# A minibinder against a clostridial phosphotyrosine protein phosphatase

The target was a phosphotyrosine protein phosphatase I domain-containing protein from Clostridia.

Target sequence: MKRILFVCTGNTCRSSMAEALLRHLLDKEGLAGKFAISSAGTSAYPGMPASHNAVQALCDAGIDLSRHYSSCVDNASIDSADLILTMTASHKLHLLQLRPDAAFKTYTLTEYCEAAGKADIYDPFGGDLDIYINCRDEISKYIELLVKKLKEEGED

Starting binder: GRRRFAVVFRDKDDPDNMIVIVYEQDEDGKFHAIAITYDDGDVSLEEVEEFANNIPLEGGEEMTAEEILEKVRGSPLFSNFSNYEVEVYEEPAR

The two are predicted to dock like this:
């Protein structure tokens, strides 16, 4: 069982969408039993639902985000994770400020997937639904690359 | 497997100003920087990259975190980082 933790600021937009998108794709690929997917925020208010536009954006993709509740990053979540994927370089730095020893398992999503350029995942907060859909689609691109990478690692 | 060290710089006056360089050992026992975490600070990204690529981490068959710290502090380029505290972490065996 490999434990993957997605991290953004509030855990109501980007990291919650990333968690749901990865879980959905892994289930579709018959890999759900091999991975435990979670998400958290560097400055989250615990117990908050995903933002309305994040729920709607995933609903448009056939994925139910309405049961998501935010969590704050803590020592237990960092210790339990085998891989930590942050939405931005700033999130990565914030996490490593708390736990420098996590440097070996902490990456930005784009960095880990070896995508061209080292772009941050844009924060859709405050935007309309179209901005959230664009964010969802960008995350989905990297989630597809991530699943390919995870399948290759497991085939050895 | 491959041994890895993290060299962590923390600004003494600004805890949000942090630099992390991850080194990985190759088959010849030499360490190469494989990742740099940096987000603006008193030292430029170019200076961080120059430091990361020019530390002679190839002494002996086995280097300890303490030995790596000594090499870091002994580098001529370390003077650019005088406002930082430095720590070294080794990746646990797994």

All structures were predictions, and every effect on binding was computed from them rather than measured.

## The first two strands, near target Q97

The swap R10->Q ranked worse than the starting design. Binder R10, on the first strand, had only grazed target L96, Q97 and P100, yet with glutamine the complex could not be modelled with confidence. Such light contacts did not explain the loss, though arginine's reach or charge may have mattered. The start remained the working design, the best so far and the basis for the next variant.

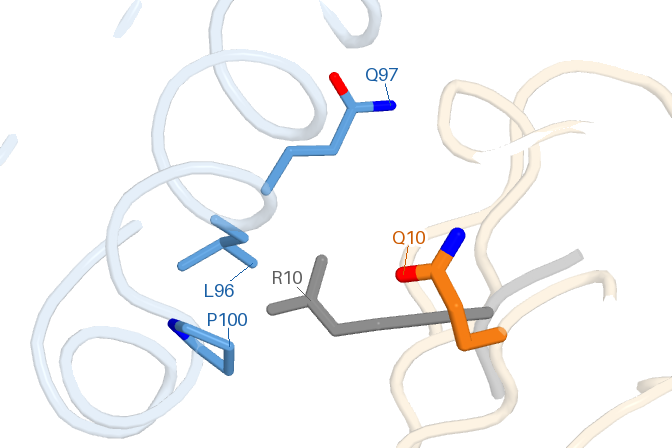
R10->Q near target L96, Q97 and P100, with the old side chain in gray, the new one in orange and target residues in blue. Dashes in these pictures mark polar contacts in a single prediction; the text goes by what most predictions agree on, which may be fewer bonds.

A variant combining R10->Y, P15->T and M18->T scored below the working design and was dropped. Binder M18, on the second strand, had rested against target L96 and Q97, while P15 had no consistent contact. Shortening methionine to a polar threonine could have removed useful nonpolar surface, but the new pose was unreliable and no single swap could be blamed.

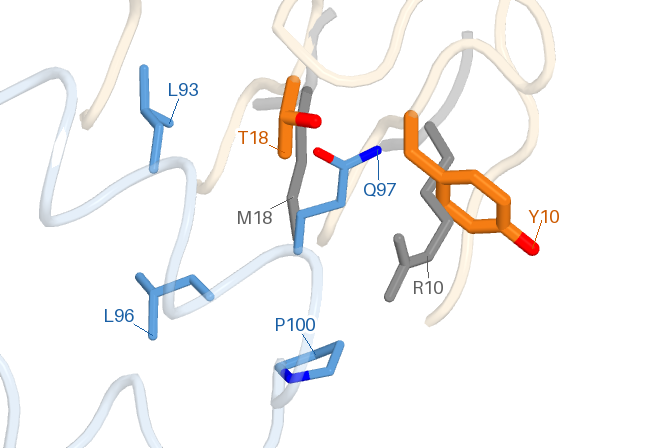
M18->T and R10->Y, with target L93, L96, Q97 and P100.

## The third strand and the loops, near target K92 and L93

With T37->W, predicted binding was reduced. Binder T37 had hydrogen-bonded to target K92 and nestled against K92, L93 and L96. The tryptophan variant had no dependable binding pose, which suggested that a large ring could not replace a small hydroxyl-bearing side chain against this helix. Threonine stayed.

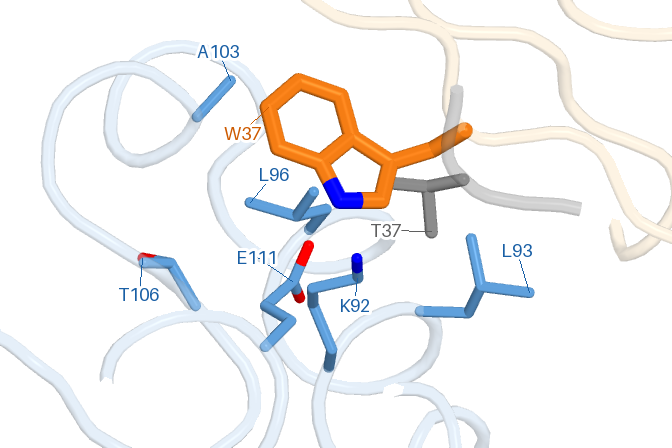
T37->W among target K92, L93, L96, A103, T106 and E111.

Together, D16->L and D39->T ranked higher, and both entered the working design. Binder D16 had only brushed target Q97, whereas leucine lay against it. At binder position 39, threonine gave up aspartate's hydrogen bond to target S90 and kept just a light touch on L93. The leucine contact may have helped, as may the removal of negative charge from the loops, but the swaps were not tested separately.

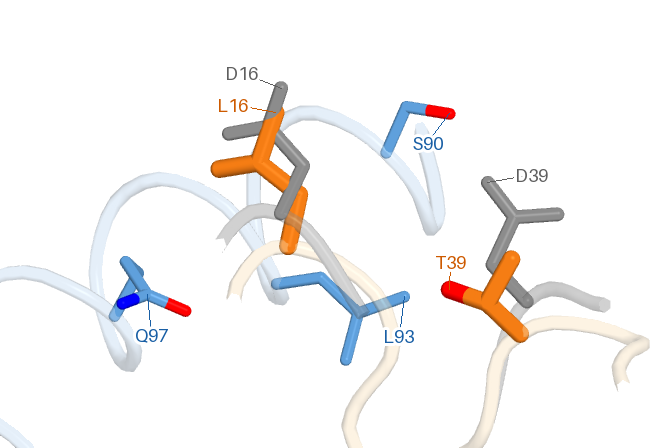
D16->L and D39->T, with target S90, L93 and Q97.

## The binder's helices

The pair N54->D and F81->L was predicted to be neutral. Both positions lay in binder helices and made no consistent target contact before or after, which fitted the outcome. Binder M18 picked up a contact with target L93, but neither swap was kept.

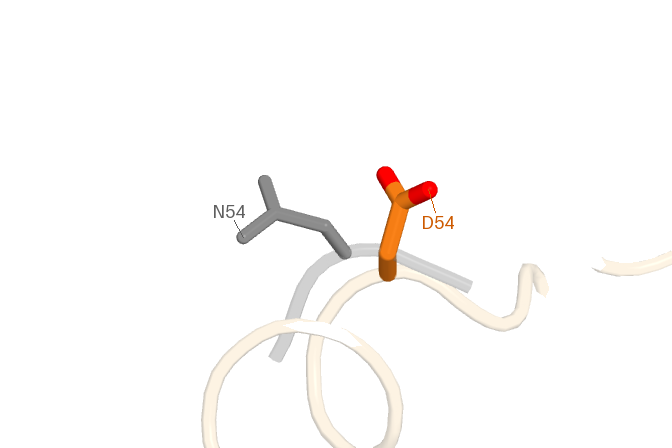
N54->D, with no target residue close enough to be drawn.

## The strands along the target's K92 to Q97 helix

T37->R ranked far worse than the working design and was discarded. Threonine had again hydrogen-bonded to target K92 and sat against K92 and L93, while the arginine complex could not be placed reliably. A positive charge beside the target lysine may have been unfavorable, but bulk was the simpler inference because it also fitted the tryptophan result.

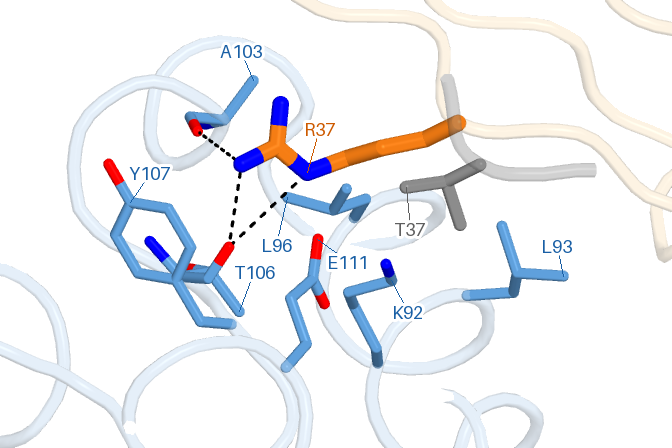
T37->R among target K92, L93, L96, A103, T106, Y107 and E111.

Predicted binding was improved by Y38->R, which was carried forward. Tyrosine and arginine alike only skimmed target L93, so this binder residue's own contacts did not explain the gain. Its neighbor T39 settled more firmly against L93, hinting at an indirect effect on the end of the third strand.

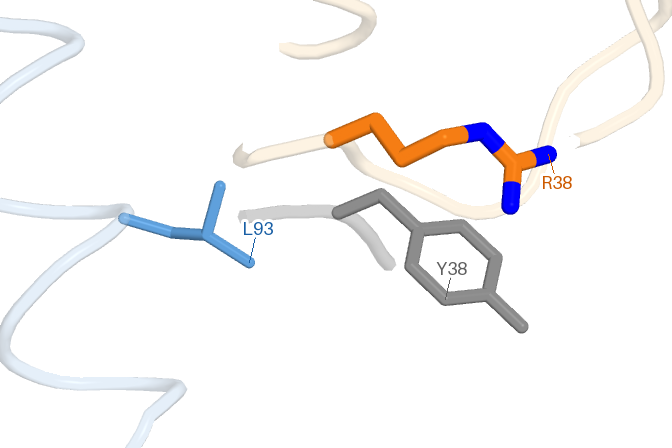
Y38->R beside target L93.

The variant with R10->K and E90->K scored about level with the working design and was not adopted. By this stage binder R10 donated a hydrogen bond to the backbone of target Q97, and lysine traded it for contact with P100. Binder position 90 stayed at the fringe of target F104. Elsewhere, binder M18, V20 and I34 gained contacts with target L93, L96 and Y107 respectively, while binder R94 lost a salt bridge to target D82. Another long, positive side chain seemed tolerable at position 10, at least in this pairing.

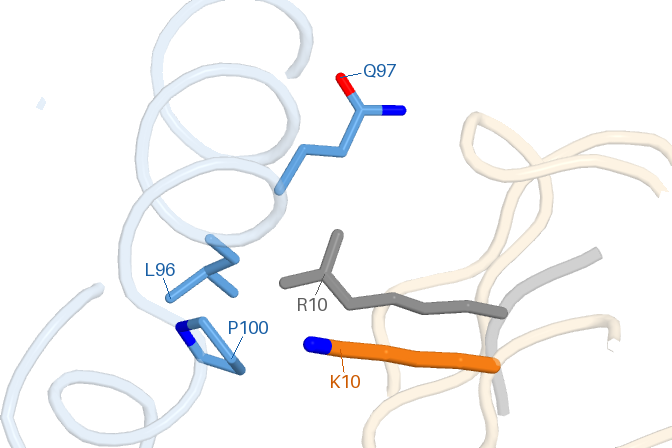
R10->K near target L96, Q97 and P100.

M18->I ranked far better and became part of the working design. Binder M18 had lain against target L96 and Q97, and isoleucine covered these and L93 as well. Its branched, nonpolar side chain suits a β-strand and is less flexible than methionine, so it probably offered a firmer surface to the target's leucines. The gain came even though binder T37 lost its hydrogen bond and packing with target K92, and binder T39 eased away from L93.

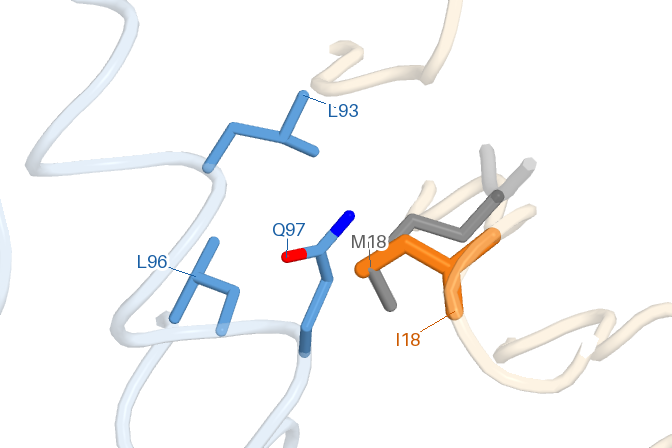
M18->I against target L93, L96 and Q97.

## The sheet facing target Q97 to Y107

Combining F5->Y, A6->L and T39->E was predicted to be strongly deleterious, and none was retained. Binder position 5 remained marginal to target F104, and E39 leaned on target L93. Binder A6 had touched F104, and the larger leucine extended to D101 and A103 too. Binder V22 lost its contact with F104 while binder P92 gained one. Leucine may have crowded the sheet against the target, or the restored negative charge at position 39 may have hurt, but this variant could not separate the causes.

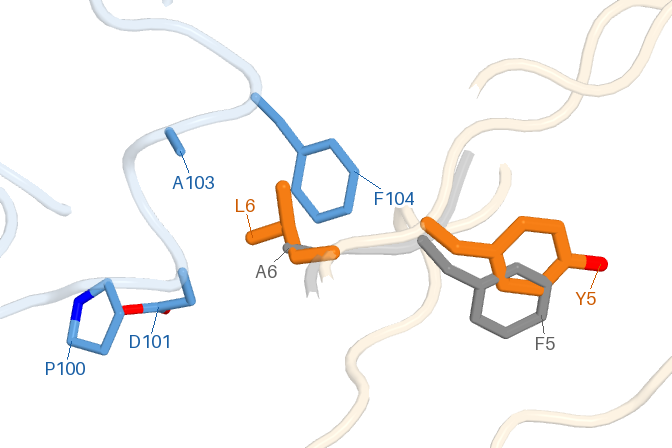
A6->L and F5->Y, with target P100, D101, A103 and F104.

On its own, R10->Y scored far below the working design, so arginine stayed. The hydrogen bond from binder R10 to the backbone of target Q97 disappeared, and tyrosine found no lasting contact. Binder A6 also left target F104. New hydrogen bonds from binder R4 to target Y107 and from binder T37 to target K92 did not compensate, nor did binder V22 reaching A103. Since lysine had been tolerated without the Q97 bond, and glutamine had not, a long cationic side chain seemed the likeliest requirement.

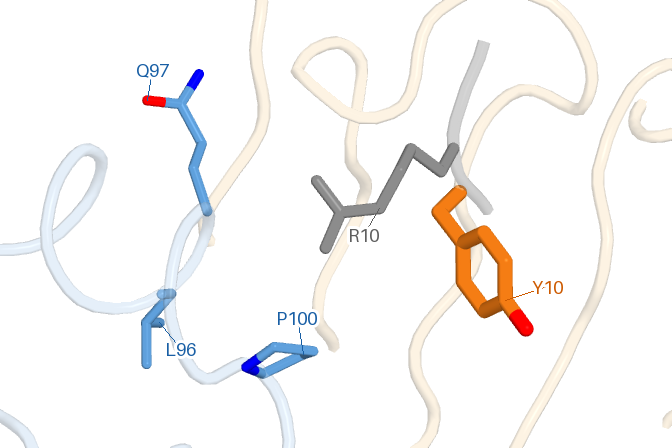
R10->Y near target L96, Q97 and P100.

A6->V with Y89->F ranked lower and was set aside. Binder V6 touched target A103 as well as F104. On the binder's fourth strand, Y89 had covered target P100 and D101, but phenylalanine kept only D101. Binder V22 and T39 gained contacts with target A103 and L93 respectively. As with leucine, a larger residue at position 6 touched more of the target in a variant that fared worse.

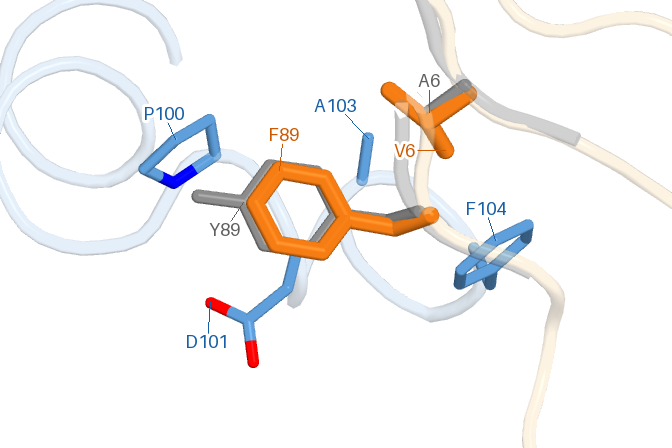
Y89->F and A6->V, with target P100, D101, A103 and F104.

Y89->F alone left predicted binding essentially unchanged, and the working design kept its tyrosine. The binder's phenylalanine ring held on to target P100 and D101 and also reached F104, so the hydroxyl appeared dispensable. This pointed to valine at position 6, alone or in combination, as the source of the preceding loss.

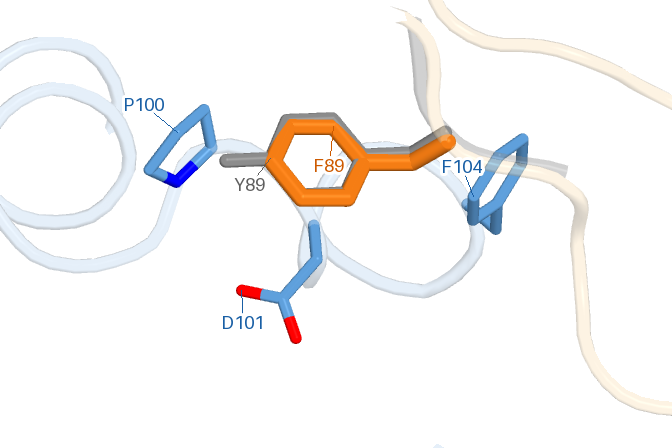
Y89->F beside target P100, D101 and F104.

E90->L ranked about the same and was not taken up. Binder position 90 was at the very edge of target F104 with either side chain, so the leucine had little to bury itself against. Binder R4 gained a hydrogen bond to target Y107 and binder Y89 reached F104, without evident benefit.

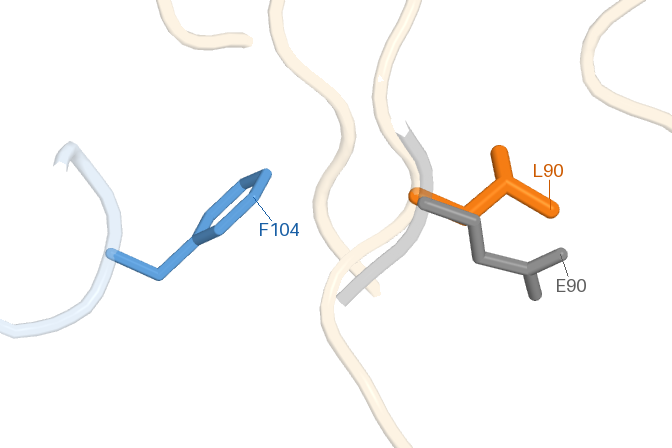
E90->L near target F104.

The combination of V22->Q, Y89->F and E90->K scored above the working design, and all three swaps were carried forward. Binder V22 had made a nonpolar contact with target F104. Glutamine instead hydrogen-bonded to target K92 and to the backbone of A103 and T106, and lay against Y107. Its amide can both donate and accept hydrogen bonds, which suits such a cluster of polar groups. Binder F89 and K90 kept their predecessors' contacts.

The surrounding interface shifted too. Binder A6 moved from target F104 to A103, and binder R4 lost its packing and backbone hydrogen bond with F104. Binder I34 met target Y107, and binder T37 regained its bond to K92. Glutamine was the likeliest contributor, since the other swaps had appeared in neutral variants, but it was never tested alone.

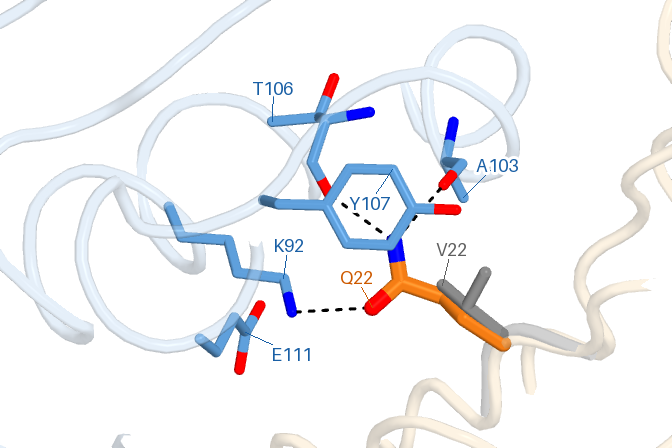
V22->Q among target K92, A103, T106, Y107 and E111, with the old binder laid onto the new pose.

Predicted binding was reduced by A6->V with E27->D, and both were left out. Binder position 27, in a loop, stayed clear of the target. Binder V6 sat against target F104, whereas alanine had sat against A103. Binder R4 returned to F104 and binder V8 reached P100, but binder Q22 lost its hydrogen bonds to target K92, A103 and T106. The extra bulk at position 6 plausibly shifted the sheet and pulled the glutamine from its partners.

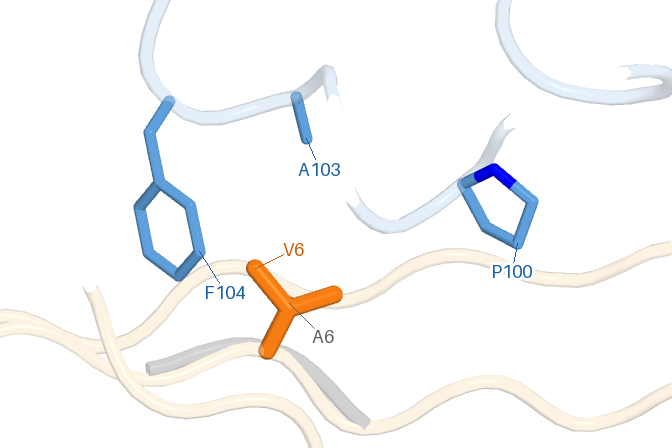
A6->V near target P100, A103 and F104, with the old binder laid onto the new pose.

## What the predictions favor at this site

The best design carried D16->L, M18->I, V22->Q, Y38->R, D39->T, Y89->F and E90->K. It ranked far better than the start, and its interface was predicted with confidence.

Final binder: GRRRFAVVFRDKDDPLNIIVIQYEQDEDGKFHAIAITRTDGDVSLEEVEEFANNIPLEGGEEMTAEEILEKVRGSPLFSNFSNYEVEVFKEPAR

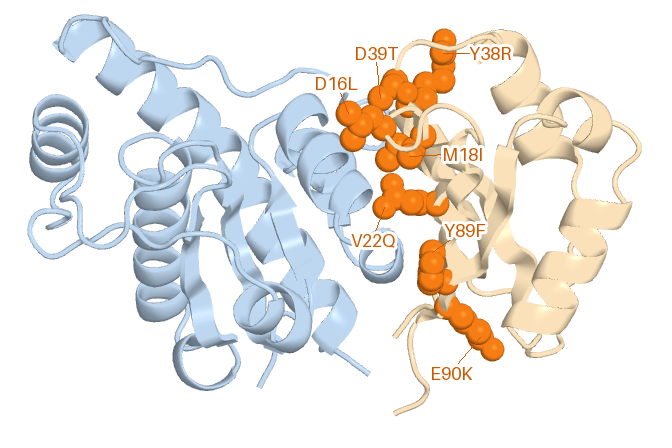
The whole final complex, with the target in pale blue, the binder in pale orange and the side chains that differ from the start as orange spheres.

The predictions favor a binder sheet that covers target L93, L96 and Q97 with aliphatic side chains. Isoleucine at binder position 18 has the strongest support, and it is flanked by V20 against target L96 and L16 against Q97. Binder position 10 appears to need a long, positive side chain, with arginine reaching the Q97 backbone. Arginine is also preferred to tyrosine at position 38, for reasons its contacts leave unclear.

Around target K92, the models favor a small threonine at binder position 37 and, less certainly, a glutamine at 22 that also bonds to the backbone of target A103 and T106. Binder R4 and I34 rest against target Y107, and binder E91 and P92 against F104. Either tyrosine or phenylalanine at binder position 89 can cover target P100 and D101, while position 90 tolerates varied chemistry.

The changes to avoid are bulky residues at binder position 37, glutamine or tyrosine at 10, and probably anything larger than alanine at 6. Every variant that enlarged position 6 ranked lower, although each carried other swaps, so the predictions favor keeping it small where the sheet meets target A103 and F104.